# Fitting a nanobody to the strands of LptC

A lone tryptophan sits among the aliphatic and charged side chains of a site built largely from β-strands. The site belongs to the target, the LPS export ABC transporter periplasmic protein LptC, here from a marine metagenome. Every structure and outcome below was computed, and none was measured at the bench.

Target sequence: MTNEGLVRAIVHSGYLKKFQQKNFIFLEDSVTVDFFDHSEIHTTHLTSNSAEINEKSNFMRAIQSVVVKSDSGITLFTDTLSWDHSKQRIFTDDSVQVVTEKQDTLYGVGFESDMEMKYWKILKPSGVTDRMINE

Starting nanobody (VHH): EVQLVESGGGLVQTGGSLRLSCTASGSISSFNTIGWYRQVPGTQYELVAGILGYSIIFYEDSVKGRFTISRDNAKNTLYLQMNSLKPEDTGMYYCAGLEKVTEENSWGQGTQVTVSS

Predicted structure:
């Protein structure tokens, strides 16, 4: 027995609700999402406090305390993050923090990437990590 | 109006397995969203597992790792494989979905699942 169609995302939450007159499913009480490429290979793990999914377009928005860990080695922190399957893009206009594979921490406003977060950029990058300097 | 008919419920022991089936009278691919809801008497309906289009699968946290939703468009059937069943899984299980064209919800009559200690 097979699922007819290619699985691109598996979503879990503590509470899911759907309104009949809307194209959205709302996910609350801690959300996790695992994304898969066209070969059903895992690419990315996302957590947030809540999310919404457009039922017709496969557009997803993760909301509050968004953390994304890509299998390519970066970790993104932000307030909201949009996943647009039709444009094959992950993006936000919010403030971001990116921890790179080499453990550098980058800050800025705005982020975009491909679906696997292999090719990514911070739209308005800022300086290095603010830290108190001892001595 | 596509009709949905559930089967496969029953009584099982804790740790057991059941496979629920939901057969559509027309094309099951006519649904934008289709899934399994459950109700314990005296409670509201909760979405247990669902499929949006062909590519997004949802699960409630309480069934994570134990339940698997799938569908077979050639047989016009939606399945729920339920493993490692617990008494908390007891309830009436309904197949329900939102049709693409009419934007109407279709609900089956339900099938009872009872998990004994």
């Amino acid at each position: 027995m097979t699922n007819e169609g290619l699985v691109r995302a598996i979503v879990h939450s503590g509470y899911l609700k759907k309104f009949q007159q809307k194209n959205f499913i709302f996910l609350e009480d801690s959300v996790t999402v695992d994304f898969f490429d066209h070969s059903e290979i895992h690419t990315t793990h996302l957590t947030s406090n809540s999310a919404e999914i457009n039922e017709k377009s496969n557009f997803m928005r993760a909301i509050q305390s968004v953390v994304v860990k890509s299998d390519s080695g970066i970790t993104l922190f932000t307030d909201t993050l949009s996943w647009d399957h039709s444009k094959q893009r992950i993006f936000t206009d919010d403030s971001v923090q990116v921890v790179t594979e080499k453990q550098d921490t980058l800050y800025g406003v705005g982020f975009e990437s491909d679906m696997e977060m292999k090719y990514w950029k911070i739209l308005k990058p800022s300086g290095v990590t603010d830290r108190m300097i001892n001595e | 109006e596509v009709q949905l008919v559930e089967s496969g419920g029953g009584l099982v022991q804790t740790g057991g397995s059941l496979r629920l089936s939901c057969t559509a009278s027309g094309s099951i691919s006519s649904f934008n969203t289709i899934g399994w809801y459950r109700q314990v008497p005296g409670t509201q309906y909760e979405l247990v597992a669902g499929i949006l289009g062909y590519s997004i699968i949802f699960y409630e946290d309480s069934v994570k790792g134990r339940f698997t939703i799938s569908r077979d468009n050639a047989k016009n059937t939606l399945y729920l494989q339920m493993n490692s069943l617990k008494p908390e899984d007891t309830g009436m299980y309904y197949c329900a979905g939102l049709e693409k064209v009419t934007e109407e919800n279709s609900w089956g009559q339900g099938t009872q699942v009872t998990v004994s200690s």

Residues are numbered sequentially along each chain, without an antibody numbering scheme. In the starting model, the binder's CDR2 lay alongside a target strand, with S55, I57 and Y59 making backbone hydrogen bonds to target R8, A9 and V11. Binder I56 and F58 rested on hydrophobic side chains, while T33 in CDR1 and E103 in CDR3 reached target E55 and K56, respectively.

Each mutant was made from the best design so far, called the template, and compared with it.

## 1. I51K

Binder I51, in CDR2, had no consistent contact with the target. Changing it to lysine gave a poorer predicted binder. The lysine did reach target E4 and form a salt bridge, but that may have been poor compensation for losing an isoleucine that supported the nanobody's own fold.

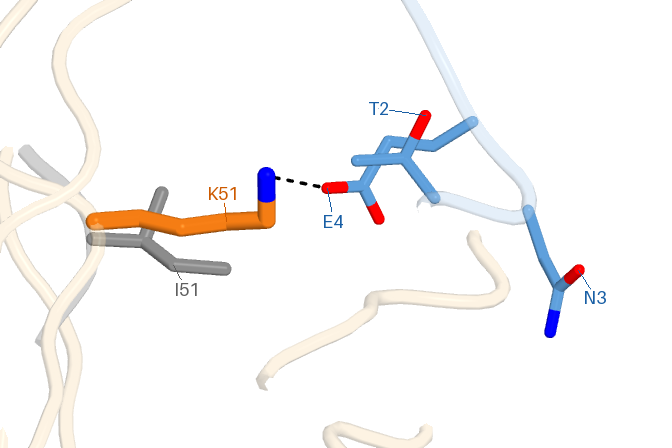
I51K beside target T2, N3 and E4, with the old side chain in gray, the new one in orange and target residues in blue. Throughout, dashed lines are the polar contacts of just the one model drawn; a bond that most other predictions lack is treated as absent in the text.

## 2. I56S+Y59Q

Both substitutions fell in CDR2, where I56 touched target A9, and Y59 lay against target I10 and H12 while pairing backbones with V11. The mutant came out far behind in the prediction and could not be placed reliably on the target. Smaller, polar side chains probably removed packing that held the strands together, though the two effects could not be separated.

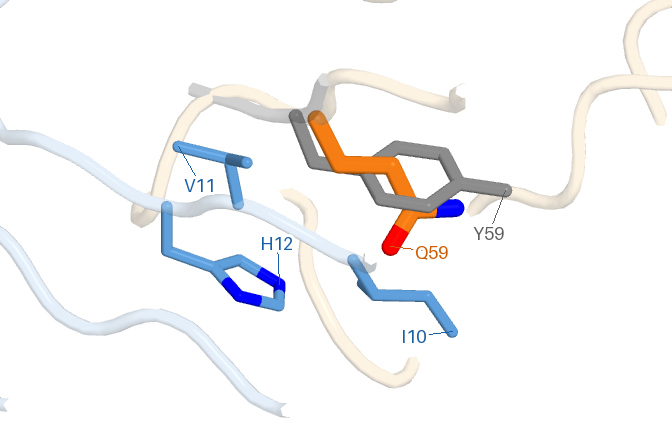
Y59Q, overlaid on the template's pose, with target I10, V11 and H12.

## 3. G53N

This substitution added a side chain at binder G53, a CDR2 glycine with no lasting target contact. Predicted affinity was essentially unchanged, and the template stayed. The asparagine hydrogen-bonded to the backbone of target N54 and S57 and leaned on E55. Such bonds may only have replaced those the same groups would make with water.

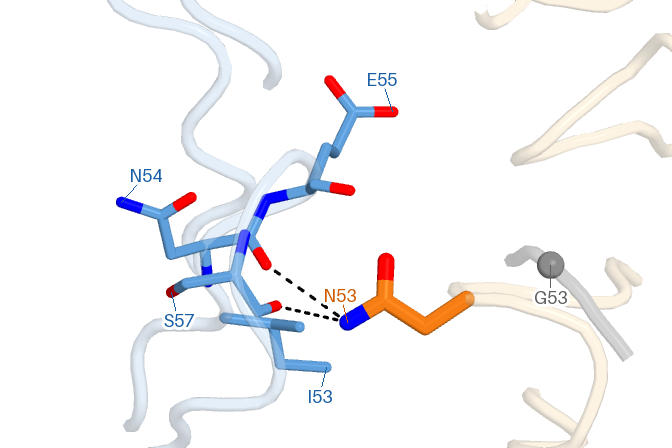
G53N with target I53, N54, E55 and S57.

## 4. L52K

Binder L52, in CDR2, rested against target E55. Lysine in its place was predicted to destabilize the complex severely, and no dependable binding pose emerged. Although the nearby glutamate might seem a good partner, target I25 and I53 were also close, so the charge probably landed somewhere too hydrophobic for it.

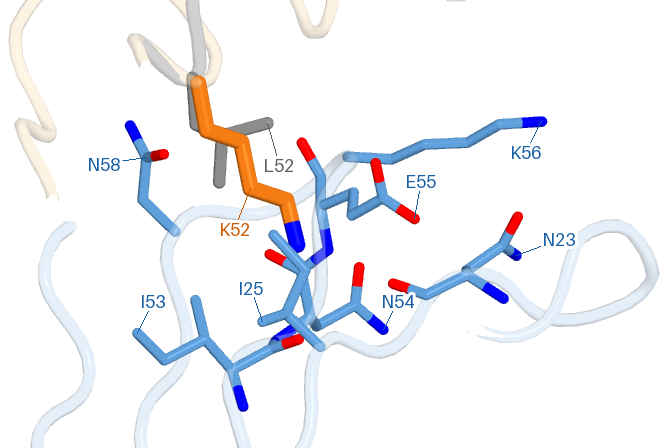
L52K, overlaid on the template's pose, with target residues including I25, I53, E55 and K56.

## 5. L98Y

In the binder's CDR3, L98 only grazed target K18 and E55. The tyrosine mutant was inferior by the score. Its ring reached target K22, and binder F58 picked up target L27, so the contacts did not explain the decline.

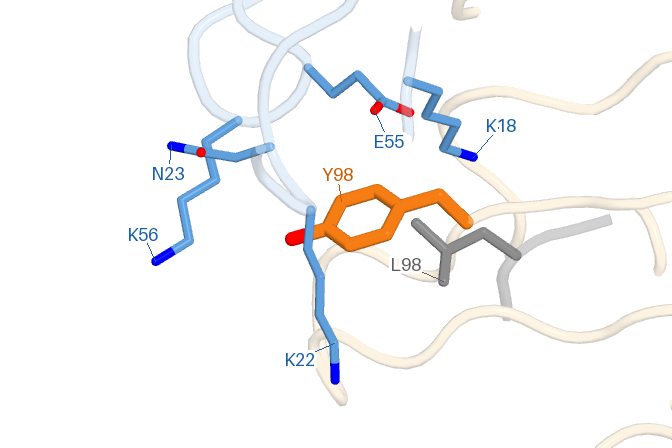
L98Y among target K18, K22, N23, E55 and K56.

## 6. T33K

Lysine replaced binder T33, the CDR1 threonine that hydrogen-bonded to target E55. This was expected to reduce affinity sharply. The nanobody moved to a different pose, where K33 hydrogen-bonded to target Q97 and Y107 and lay against the latter's ring. The original arrangement may have had room for a short hydroxyl side chain but not for a long one, even with a complementary charge.

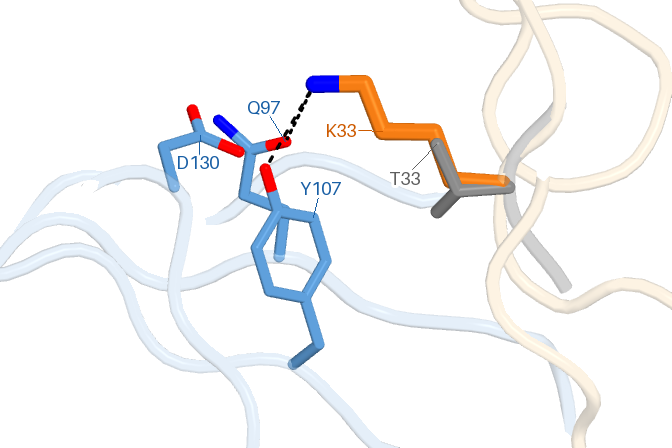
T33K with target Q97, Y107 and D130, the template overlaid on the mutant's pose.

## 7. N105D

Binder N105, in CDR3, lightly brushed target K18 and Q20. With aspartate there, the design came out behind in the prediction. D105 formed a salt bridge with target K18 and touched K22, but an exposed ion pair may not have repaid the cost of stripping water from its charges.

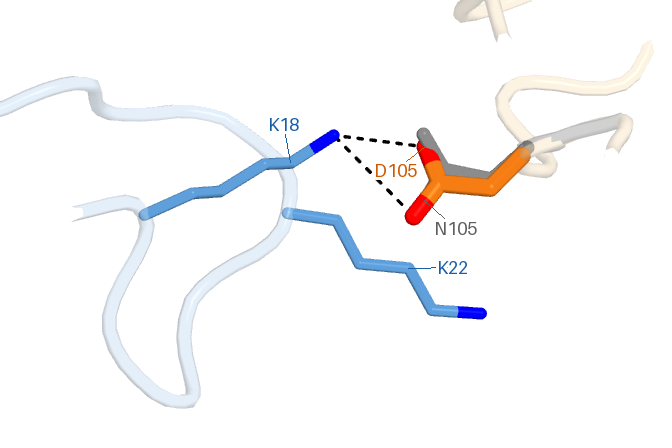
N105D with target K18 and K22, the template overlaid on the mutant's pose.

## 8. T33Y+I56F

Aromatic rings replaced binder T33, the hydrogen-bond partner of target E55, and binder I56, which sat on target A9. The result was a much poorer predicted binder. Y33 lay against target K18, I25 and E55 but lost the hydrogen bond, while F56 still touched only A9. The missing bond or crowding by either ring could have been responsible.

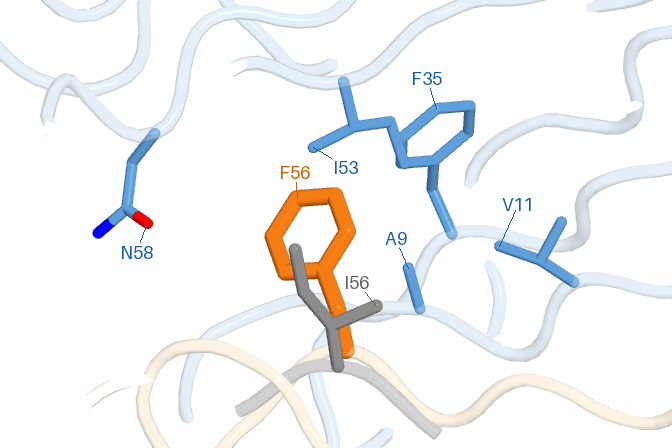
I56F with target A9, V11, F35, I53 and N58.

## 9. I57L

Binder I57 touched target V7 and paired its backbone with A9 and V11. Swapping it for its isomer leucine was predicted to stabilize the complex, and this mutant became the template.

L57 kept the same contacts, while binder N32 gained a hydrogen bond to target N58. Moving the side chain's branch point may have let this design settle a little differently, but the local contacts offered no clear explanation.

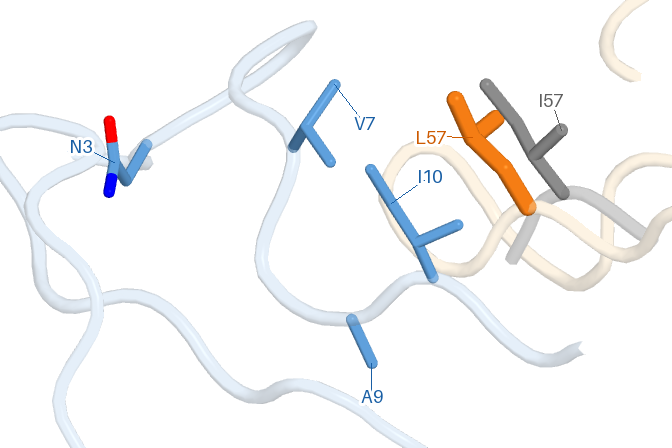
I57L with target N3, V7, A9 and I10.

## 10. I56K

In the new template, binder I56 nestled against target A9, M60 and H85. The lysine mutant was far inferior by the score, and its placement on the target was uncertain. Burying a charge in this largely nonpolar patch was the likely problem. The earlier mutants carrying serine or phenylalanine here had also fared badly, though each included another substitution.

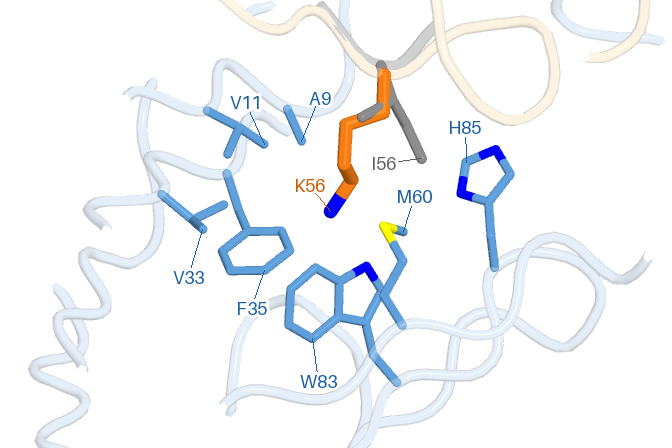
I56K, overlaid on the template's pose, with target residues including A9, M60, W83 and H85.

## 11. L98Y

This substitution was now made in the I57L template, where binder L98 rested on target N23 and E55. It was again expected to reduce affinity. Tyrosine kept those neighbors and added target K56, so no lost contact accounted for the result. Seeing it in both backgrounds suggested that leucine fitted this spot better than a long, rigid ring.

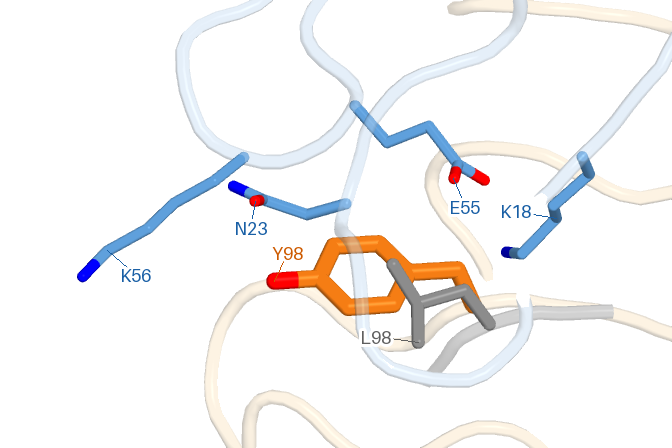
L98Y with target K18, N23, E55 and K56.

## 12. F58Y

Binder F58, in CDR2, sat in a hydrophobic cluster of target V11, L16, L27 and I53. Adding a hydroxyl to its ring was predicted to destabilize the complex.

Y58 hydrogen-bonded to target S13 and touched H12 but left I53. Losses elsewhere included the bond from binder N32 to target N58 and the backbone pairing of binder L47 with target L16. Accommodating the polar group probably pulled the interface out of alignment.

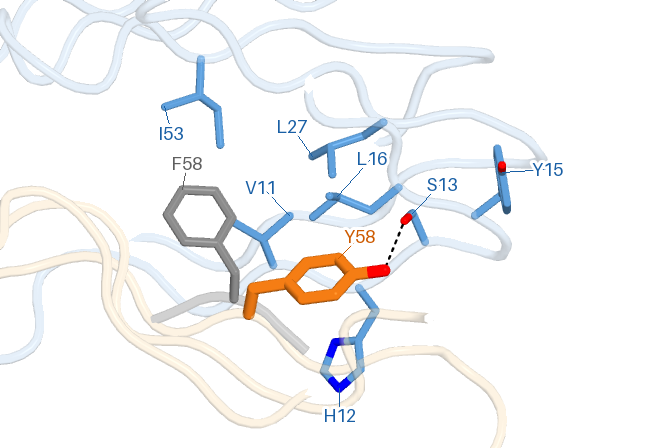
F58Y with target residues including V11, S13, L16, L27 and I53.

## 13. L52W+E103G

Binder L52, by now touching target N58, became tryptophan, and binder E103, salt-bridged to target K56, became glycine. The pair came out ahead in the prediction, and both substitutions were carried forward.

W52 spread across target I53, N58, F59, M60 and H85. G103 only skimmed target N23 and K56, and binder N105 lost a hydrogen bond to the backbone of target Q20. Broad burial of the indole plausibly outweighed the lost salt bridge, but neither substitution was tested alone, and glycine's flexibility may also have helped.

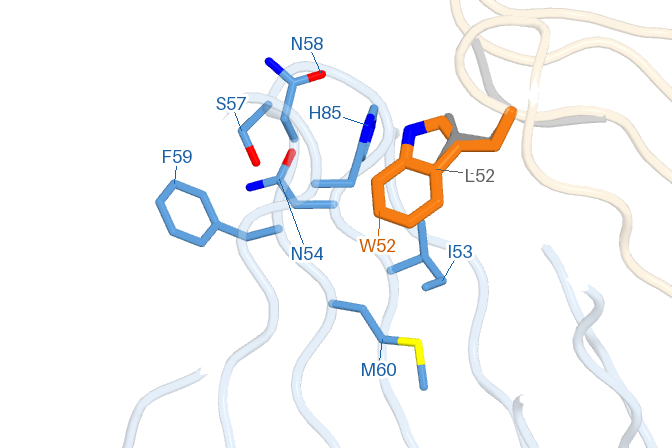
L52W with target residues including I53, N58, F59, M60 and H85.

## 14. F58L

Binder F58 still lay among target V11, L16, L27 and I53 when it was trimmed to leucine. This was expected to enhance affinity, and the mutant took over as the template.

L58 touched only target V11 and I53. Elsewhere, binder Q44 reached target K17, and binder W52 and S55 gained hydrogen bonds to target N58 and H85, respectively, although W52 left target H85 and binder L47 left target I25. A smaller side chain that remained nonpolar may have let the surrounding interface seat more comfortably.

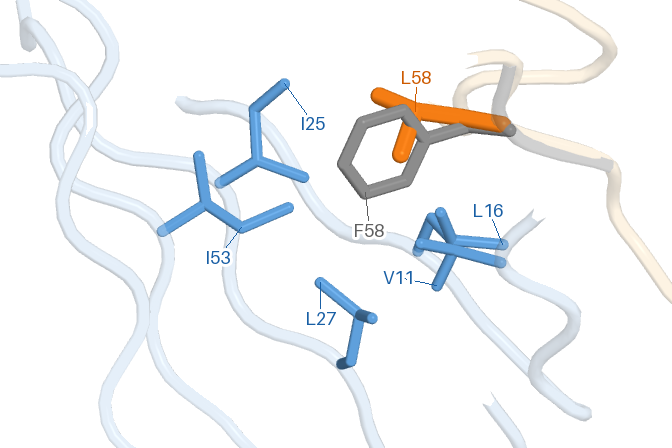
F58L with target V11, L16, I25, L27 and I53.

## 15. G53A+N105V

Alanine replaced binder G53, which scarcely reached target N58 and H85. Valine replaced binder N105, which now hydrogen-bonded to target K18, N23 and the backbone of K22. The mutant was about level by the score and was not kept.

A53 remained at the margin, while V105 rested on target K18 and Q21. The new packing may have offset the lost hydrogen bonds, though opposing effects of the two substitutions could not be excluded.

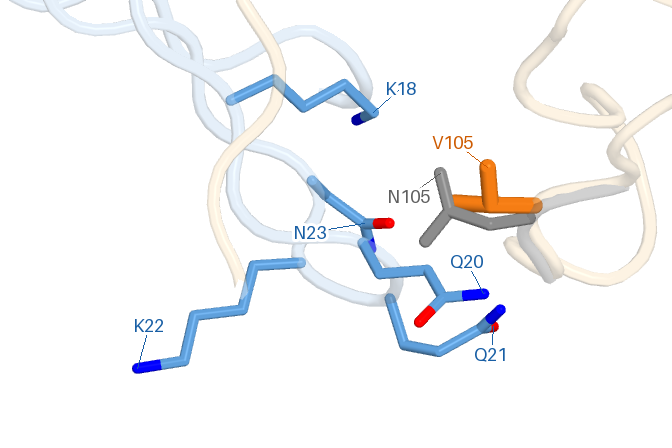
N105V with target K18, Q20, Q21, K22 and N23.

## 16. Y54W

Binder Y54, in CDR2, made only glancing contact with target M1 and L6. Tryptophan left predicted binding much as it was, so the template stood. The larger ring found no steady partner, probably because this position lay at the fringe of the interface, near the target's N-terminal loop.

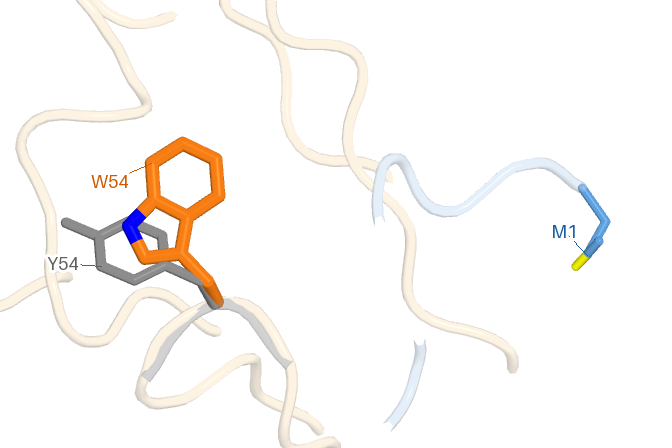
Y54W with target M1.

## 17. L57I

This substitution restored the original isoleucine at binder L57, which touched target V7 and I10 and paired backbones with A9 and V11. The prediction showed no appreciable change, and leucine was retained. Isoleucine lost target I10 but preserved the other contacts. Leucine's earlier advantage therefore seemed to depend on the rest of the design.

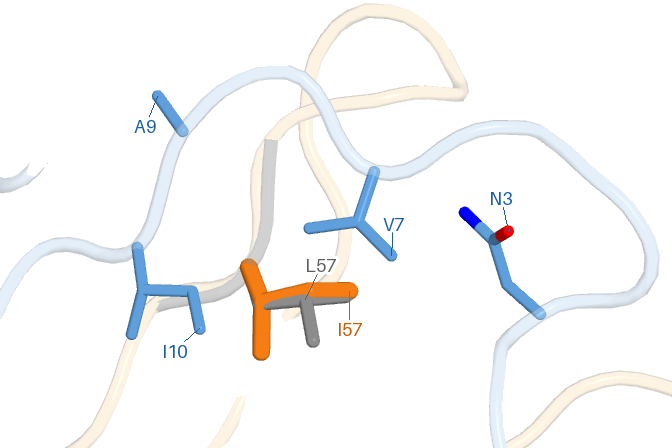
L57I with target N3, V7, A9 and I10.

## The resulting design

The best design overall was mutant 14, which carried L52W+I57L+F58L+E103G relative to the start. It was a far better predicted binder than the starting nanobody, and its interface was modelled with confidence.

Final sequence: EVQLVESGGGLVQTGGSLRLSCTASGSISSFNTIGWYRQVPGTQYELVAGIWGYSILLYEDSVKGRFTISRDNAKNTLYLQMNSLKPEDTGMYYCAGLEKVTGENSWGQGTQVTVSS

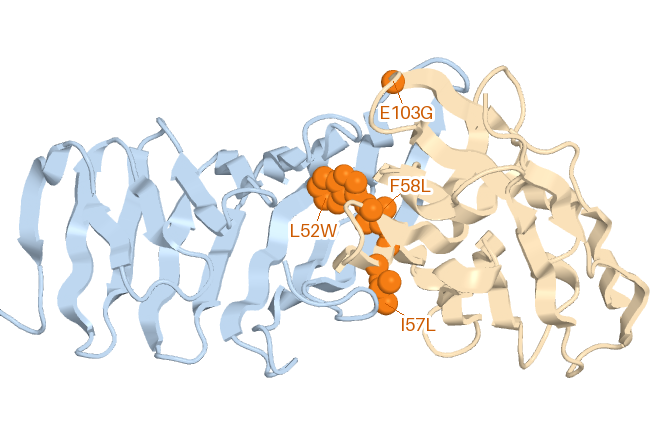
The final complex, with the target in pale blue, the binder in pale orange and the side chains that differ from the start as orange spheres.

## What LptC wanted from a binder

The predictions favored a binder that extended the target's β-sheet. Binder S55, L57, Y59 and D61 paired their backbones with the target stretch from R8 to S13. The framework contributed too, with binder Y45 and L47 bonding to the backbone of target K18 and L16, though those positions were never varied.

Around that pairing, the favored side chains were hydrophobic and closely matched in size. Binder position 56 did best with isoleucine, against target A9, W83 and H85. Position 58 preferred leucine over phenylalanine, and phenylalanine over tyrosine, beside target V11 and I53. Position 57 ultimately accepted leucine or isoleucine. Tryptophan at binder position 52, introduced together with glycine at 103, covered target I53, N58, F59, M60 and W83. Near target E55, the predictions favored keeping the binder's small, hydrogen-bonding T33 and its aliphatic L98, while positions 53 and 54 tolerated the substitutions tried.

The predictions argued against lysine at binder positions 33, 51, 52 and 56, tyrosine at 58 and 98, and aspartate at 105, as well as making 56 and 59 small and polar together. New salt bridges and hydrogen bonds were unreliable signs of progress, and the better predicted binders were those that kept the strands paired and adjusted the nonpolar packing beside them.